The starting design was a nanobody modelled against acyl carrier protein from Xanthocytophaga. It sat with a framework face over one of the target's loops, while its CDRs reached toward the neighbouring helices.

Target sequence: MSQILQQLREILKEHFLIQSSVVQPSKTFESDLGMSSLEFTELVVYLEDTYNIQLSDMDLSRVRNVRDLIWCVEQTVK

Starting nanobody: QVQLQESGGGLVQAGGSLRLSCAKSGRPVSLSAMGWFRQAPGKEREFVAAIRFSGDITNYADSVKGRFTILRDKGMNTAYLQMNSLEPEDTAVYYCAARDPPTSGRPGEVFWGQGTQVTVSS

Modelled complex:
Amino acid sequence: MSQILQQLREILKEHFLIQSSVVQPSKTFESDLGMSSLEFTELVVYLEDTYNIQLSDMDLSRVRNVRDLIWCVEQTVK
Amino acid sequence: QVQLQESGGGLVQAGGSLRLSCAKSGRPVSLSAMGWFRQAPGKEREFVAAIRFSGDITNYADSVKGRFTILRDKGMNTAYLQMNSLEPEDTAVYYCAARDPPTSGRPGEVFWGQGTQVTVSS
């Protein structure tokens, strides 16, 4: 959880210009963080490259907030 | 290619104000965000402020919240950083950053300016 959240915050800060402190588990990518669907797809690619994983389209279609994405990464890393 | 040019830096006394500008030139792109980072000697570069163009969502580092305001001119792809109540601890090189979002067949990219010096004397 916290290691993936820290990595997510760094990616969002450096590549998406989103301050780490506003990236909290309950925040939604679209409404709270202002990310488009293309930007979300780009974020997923960064995470897939970082962890050397592949996230399924079905799992990603259900991701609304930061917690959901972290969960998907955690389950797939295993 | 895309180039960012900062302006408005300089020397100011504590308590004073400066306005930084960042203008984009070169290849026409639709930016998704612009922002400011700063780096003081011997320190890591730190986030200062950013504005995301969808919804004009702003966010700020805690150390500048309430004193700095980020603004943009949507038609000009220009961002401004209004810095009020400046403190000596705000002394740094301020870098503009701009985000060109992905398109099909091309990943997203962040462009950086050369930086502008802000010096706050006590």

All structures and binding outcomes here were estimated by computation, and none was measured. Numbering runs sequentially along each chain rather than following an antibody scheme.

The target's loop residue Leu17 lay against the nanobody's Ala33, Phe37, Ala50 and Ala97. Nearby, the nanobody's Arg52 and Arg99 both formed salt bridges to target Glu39, and Arg99 also paired with target Glu42. Each candidate was made from the working design, meaning the best so far, and compared with it.

The first candidate carried Gly35→His, and was predicted to bind more weakly than the working design. This CDR1 glycine had only grazed target Leu17. The variant could not be placed reliably, so crowding by the histidine ring is only a plausible explanation.

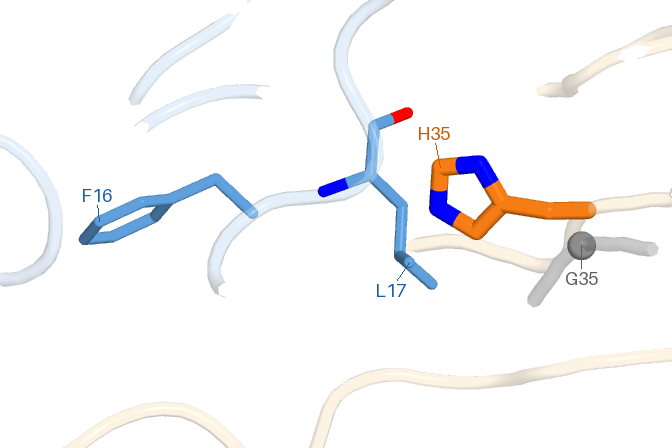
Gly35→His beside target Phe16 and Leu17, with the old side chain in gray, the new one in orange and target residues in blue. Dashes in these pictures mark polar contacts in a single prediction; the text counts only contacts that most of the models share.

For Arg99→Asp, the computed outcome was a loss. Besides its salt bridges, the CDR3 arginine had hydrogen-bonded to the backbone of target His15 and rested on target Phe16. No dependable pose emerged, but a short, negative side chain would presumably be repelled by the glutamates that arginine had paired with.

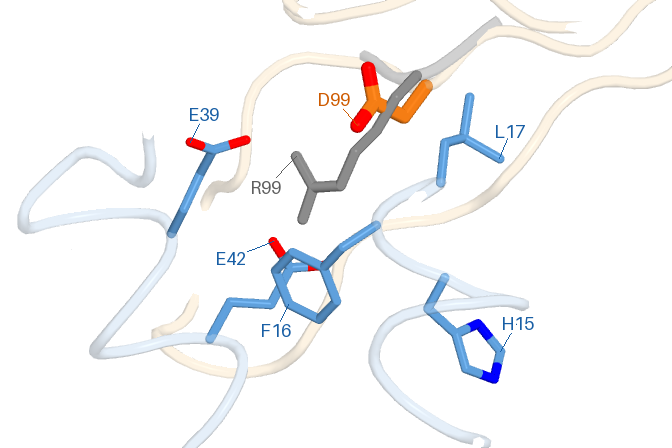
Arg99→Asp overlaid on the earlier pose, with target His15, Phe16, Glu39 and Glu42.

Combining Gly35→Lys, Ile57→Val and Gly108→Ala reduced predicted binding. Ile57 in CDR2 had brushed target residues Ser31 to Gly34, and the backbone of Gly108 in CDR3 had hydrogen-bonded to target Glu42. Bulk at position 35 was again a suspect, though the pose was uncertain and the three effects could not be separated.

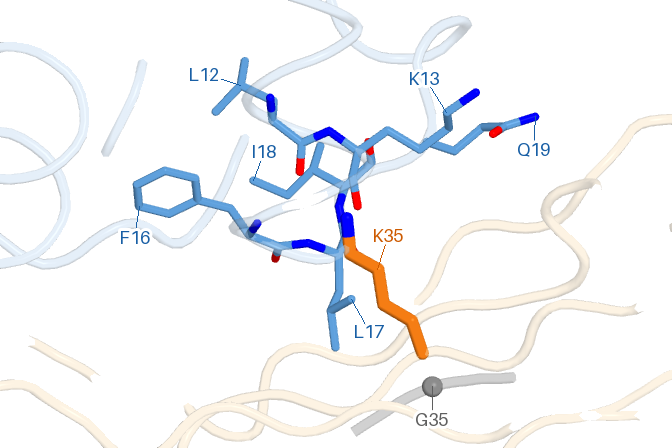
Gly35→Lys overlaid on the earlier pose, near target Lys13, Phe16, Leu17 and Ile18.

After Ala33→Tyr, Asn59→Ala and Arg99→Gly, modelled binding was weaker. These mutations put a large ring where alanine had met target Leu17, removed the amide that bonded to the backbone of target Gln19, and deleted the Arg99 side chain. Any of them could have hurt, and the model settled on no clear arrangement.

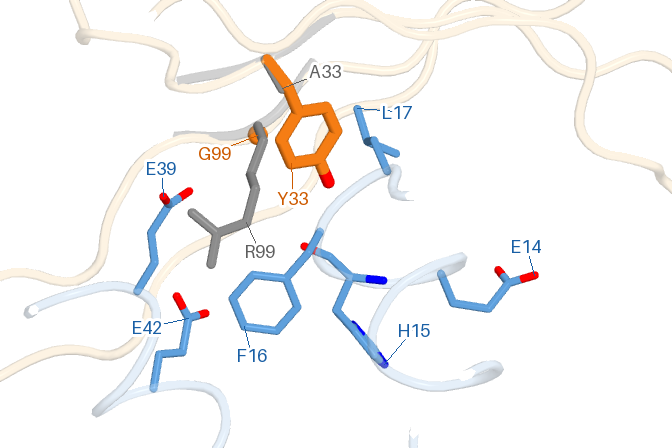
Arg99→Gly and Ala33→Tyr overlaid on the earlier pose, with target Phe16, Leu17, Glu39 and Glu42.

Next came Ala33→Met, Asn59→Leu and Gly108→Tyr, a candidate expected to bind less well than the working design. Leucine cannot reproduce asparagine's side-chain hydrogen bond, and the other two mutations added bulk at existing contacts. Without a trustworthy structure, these remained possible causes only.

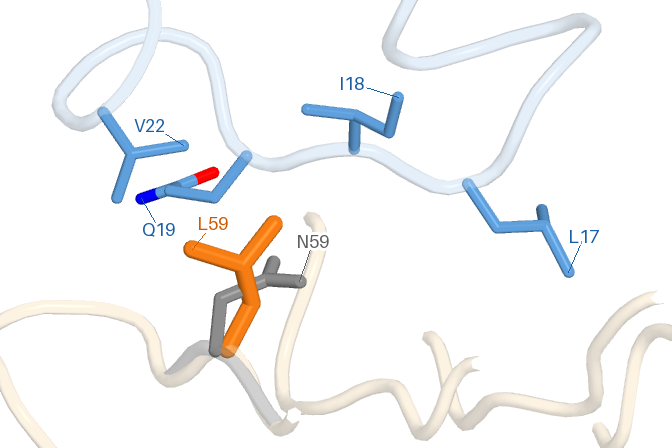
Asn59→Leu overlaid on the earlier pose, beside target Ile18, Gln19 and Val22.

The predicted result of Arg52→Leu, Asn59→Gln and Ala97→Ile was a loss. Arg52 in CDR2 had hydrogen-bonded to the target backbone at Phe16, Leu33 and Gly34, polar work that leucine cannot do. However, position 59 also grew longer and position 97 grew bulkier beside target Leu17, and the unresolved pose singled out none of them.

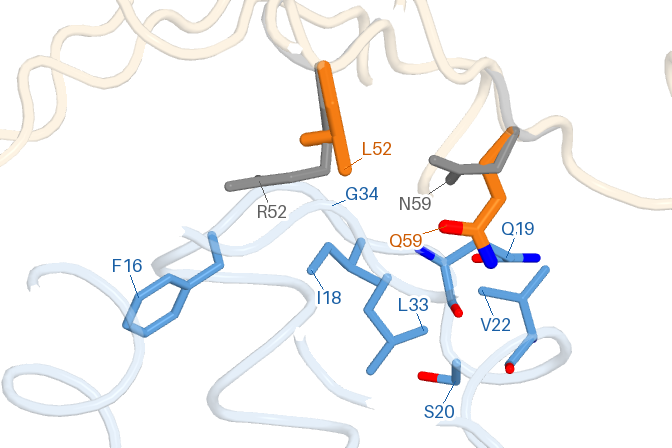
Arg52→Leu and Asn59→Gln overlaid on the earlier pose, with target Phe16, Gln19, Leu33 and Gly34.

Gly35→Ala did essentially nothing to predicted binding, and was not kept. Taken with the histidine and lysine candidates, this suggested room for a methyl group near target Leu17 but perhaps little more. The alanine variant's placement was also doubtful, so that reading is tentative.

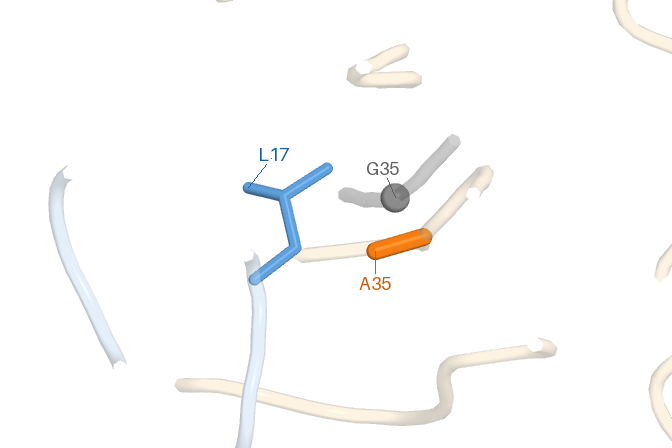
Gly35→Ala next to target Leu17.

With Pro101→Ala, computed binding was stronger, and this became the working design. Neither residue made lasting contact with the target, and Arg52 actually lost its hydrogen bond to the backbone of target Leu33. The contacts do not explain the gain, though removing a proline may have let CDR3 settle differently.

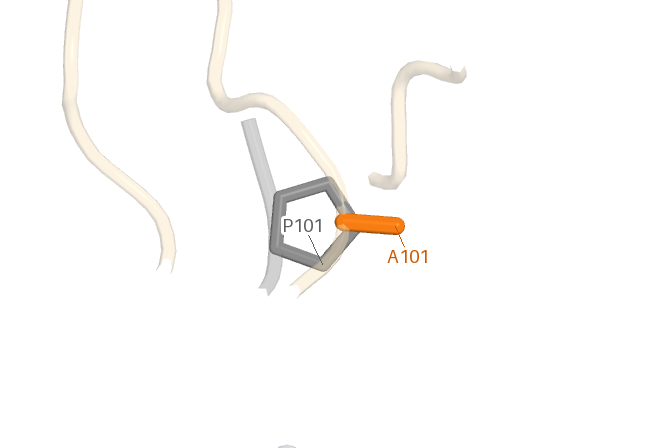
Pro101→Ala, with no target residue close enough to draw.

The Thr103→Gly candidate was predicted to bind about as strongly as the working design, and was set aside. The CDR3 threonine had only skimmed target Leu38, and glycine made no regular contact, so there seemed to be little to lose.

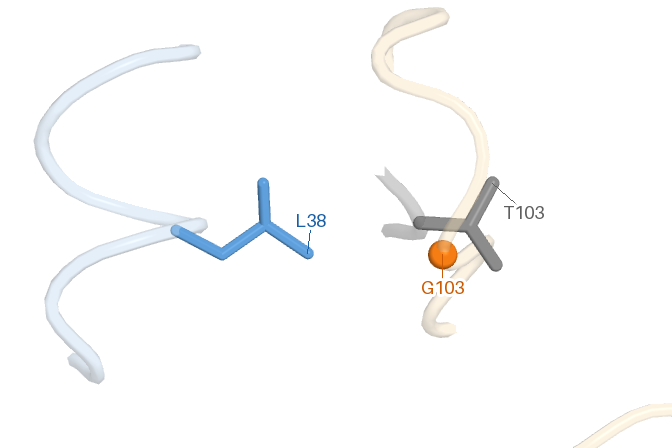
Thr103→Gly near target Leu38.

For Ser32→Asn, Gly55→Arg and Ile57→Met together, the modelled outcome was a gain, and all three were carried forward. Asn32 in CDR1 preserved serine's hydrogen bond to target Glu39. In CDR2, Arg55 reached the backbone of target Glu30 and Ser31 from a position that had made no stable contact, and Met57 lay against target Gly34 where isoleucine had only brushed past. Meanwhile, Ala33 lost its contact with target Leu17, and Asn59 lost one with target Val22. Long, flexible side chains plausibly suited this acidic stretch and its exposed backbone, but no mutation was tested alone.

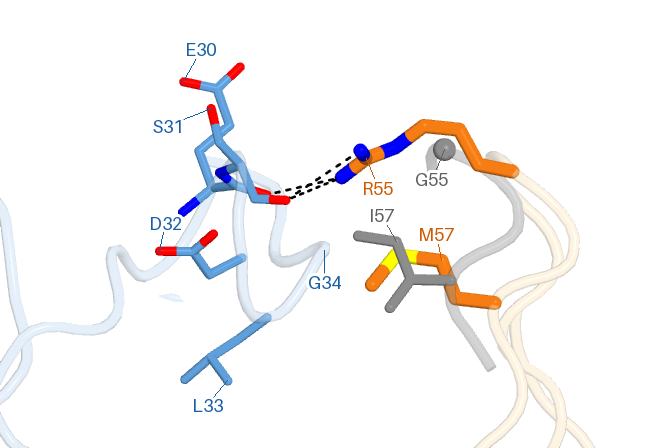
Ile57→Met and Gly55→Arg along target Glu30 to Gly34.

Asp100→Pro improved predicted binding and joined the working design. Neither version of this CDR3 residue engaged the target, but other contacts shifted: Met57 gained target Leu33, Arg99 gained target Leu17, and the Gly108 backbone switched its hydrogen bond from target Glu42 to His15. Proline may have stiffened the loop in a useful shape, and removing a negative charge near an acidic surface may also have helped.

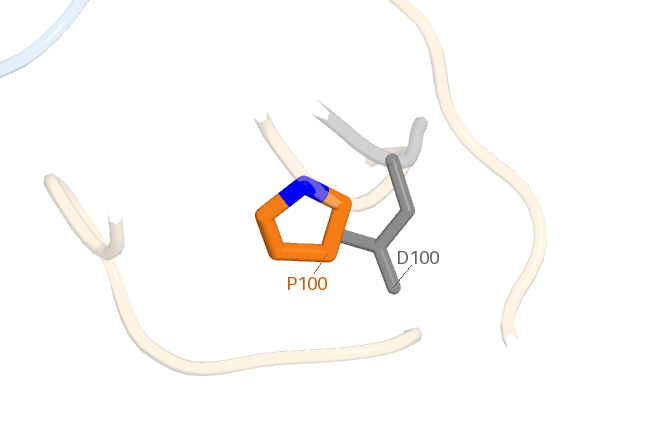
Asp100→Pro, with no target residue within drawing range.

After Ser30→Asp, Ser104→Lys and Gly105→Tyr, computed binding was far weaker. None of the new side chains held on to the target, and the faint contact between Gly105 and target Glu42 disappeared. Gly108 also swung back from target His15 to Glu42. A disturbed CDR3 conformation was a possible cause, but these small contact changes hardly account for so large a drop.

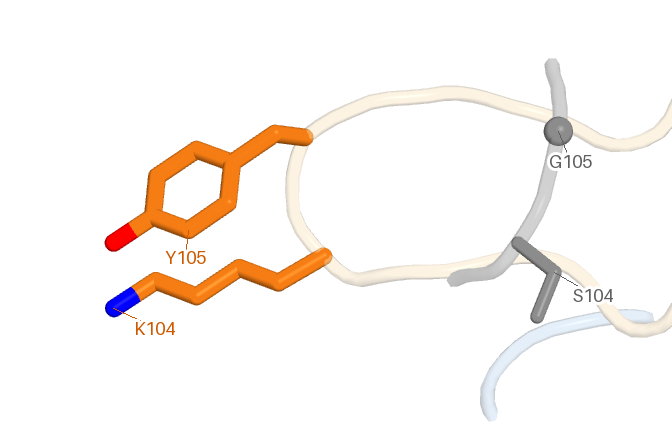
Gly105→Tyr and Ser104→Lys, with the old binder overlaid on the new pose and no target residue close enough to draw.

Tested alone, Ser104→Lys was predicted to bind more weakly than the working design. Like serine, the lysine found no consistent partner. Arg99 and Val110 lost their packing on target Leu17 and Gly108 lost its bond to target His15, while Arg99 gained packing on target Glu39 and Pro107 on target Tyr46. The added positive charge apparently shifted CDR3 without forming a salt bridge of its own.

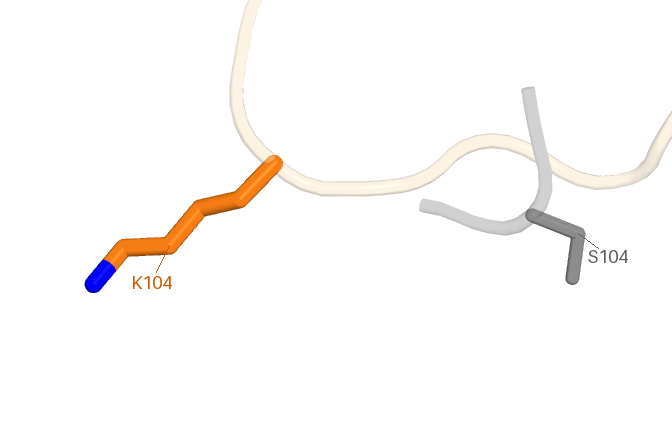
Ser104→Lys, with the old binder overlaid on the new pose and no target residue in drawing range.

Ser30→Asp by itself was a wash in the predictions, and was not adopted. This CDR1 position stayed off the interface, and the only new contact was Met57 against target Asp32. The earlier triple's much larger loss therefore probably involved Gly105→Tyr or the combination, although the tyrosine was never isolated.

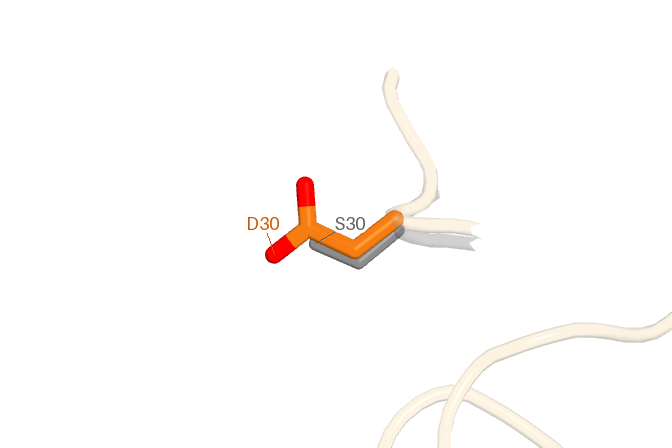
Ser30→Asp, with no target residue near enough to show.

Pro102→Ser reduced modelled binding. The CDR3 proline had rested on target Leu38, Glu39 and Glu42. Serine gave up Glu39 but added a hydrogen bond to Glu42, while Gly105 gained a backbone bond to that same glutamate and Pro107 moved from it to target Tyr46. Arg99 lost target Leu17 and Gly108 lost target His15, so the new hydrogen bonds seemingly did not pay for the loop's rearrangement.

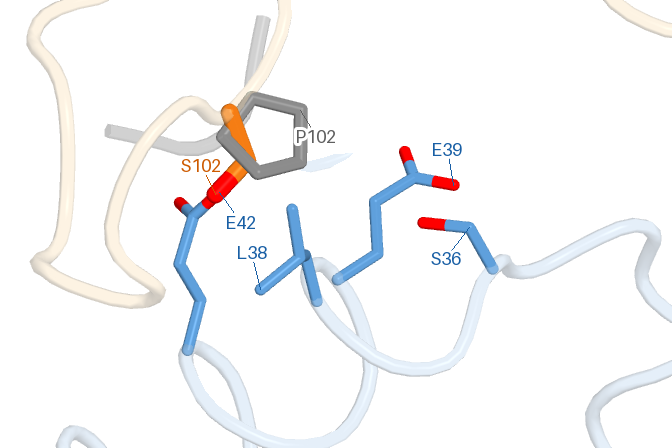
Pro102→Ser facing target Leu38, Glu39 and Glu42.

With Arg52→Thr, predicted binding was far weaker. Arginine had bonded to the target backbone at Phe16, Leu33 and Gly34, lain against target Ile18 and paired with target Glu39. Threonine kept none of this, and Pro102 also lost touch with target Glu39. In line with the earlier leucine-containing candidate, this site seemed to need arginine's reach and its charged, hydrogen-bonding tip.

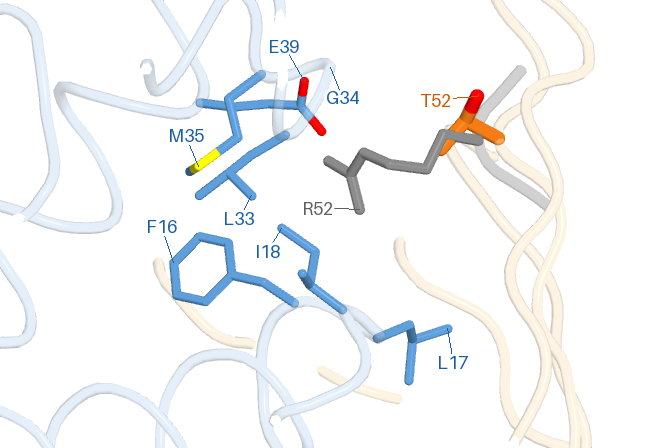
Arg52→Thr among target Phe16, Ile18, Leu33, Gly34 and Glu39.

A candidate combining Ser30→Asp, Pro102→Ser and Thr103→Gly was expected to bind about as well as the working design, which stayed in place. Ser102 again touched target Leu38 and hydrogen-bonded to target Glu42, and Gly108 gained a backbone bond to that glutamate. This time the contacts from Arg99 to target Leu17 and Gly108 to target His15 survived. The cost of serine thus seemed to depend on context, perhaps on the flexibility of a neighbouring glycine.

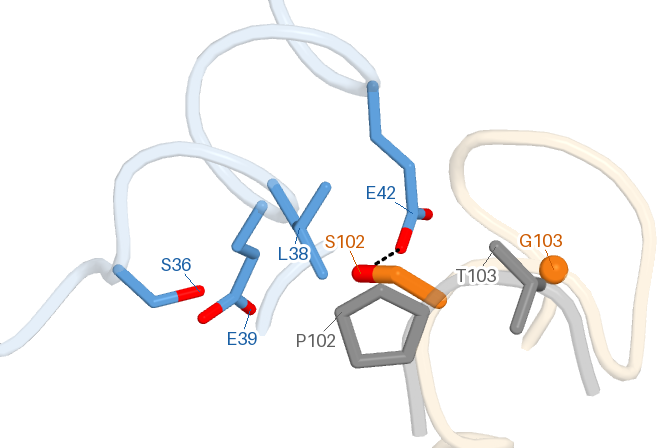
Pro102→Ser and Thr103→Gly beside target Leu38, Glu39 and Glu42.

For Arg99→Lys, the computed outcome was a wash, and arginine was retained. Lysine kept the bond to the target's His15 backbone, the packing on Phe16 and Leu17, and the salt bridge to Glu42, but not the one to Glu39. It also leaned on target His15, while Gly108 gained a bond to target Glu42 and Pro107 lost its contact there. Set against aspartate and glycine, this suggested that a long, positive side chain was what mattered.

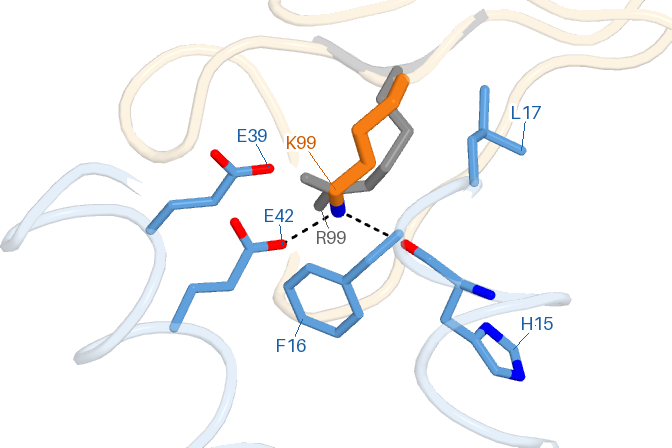
Arg99→Lys with target His15, Phe16, Leu17, Glu39 and Glu42.

The best design overall carried Ser32→Asn, Gly55→Arg, Ile57→Met, Asp100→Pro and Pro101→Ala. It was predicted to bind far better than the start, with moderate confidence in its modelled interface.

Final nanobody: QVQLQESGGGLVQAGGSLRLSCAKSGRPVSLNAMGWFRQAPGKEREFVAAIRFSRDMTNYADSVKGRFTILRDKGMNTAYLQMNSLEPEDTAVYYCAARPAPTSGRPGEVFWGQGTQVTVSS

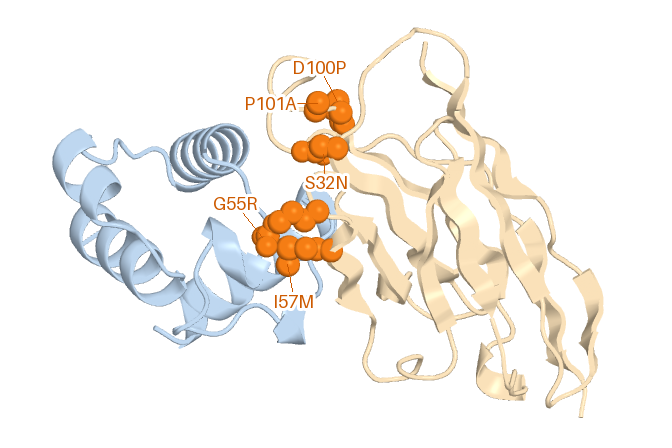
The final complex, with the target in pale blue, the nanobody in pale orange and side chains that differ from the start as orange spheres.

For this target, the predictions favor a snug, nonpolar seat for Leu17, flanked by long, positive side chains. The nanobody's Phe37, Ala50, Ala97 and Val110 formed that seat, and nearby position 35 did best as glycine or alanine. Arg52 had the clearest support, tying the target's loop backbone to Glu39, while position 99 accepted arginine or lysine facing target Glu42. Around the edge, the favored design used Asn32 against target Glu39, Asn59 against target Gln19, and Arg55 and Met57 along target Glu30 to Gly34, though their individual contributions were not established.

In CDR3, the predictions favor Pro100 and Ala101, apparently for loop shape, with Pro102 the safer choice against the target helix. They argue against shortening Arg52, putting an acid at position 99, adding bulk at position 35, or placing lysine at position 104, especially alongside tyrosine at 105.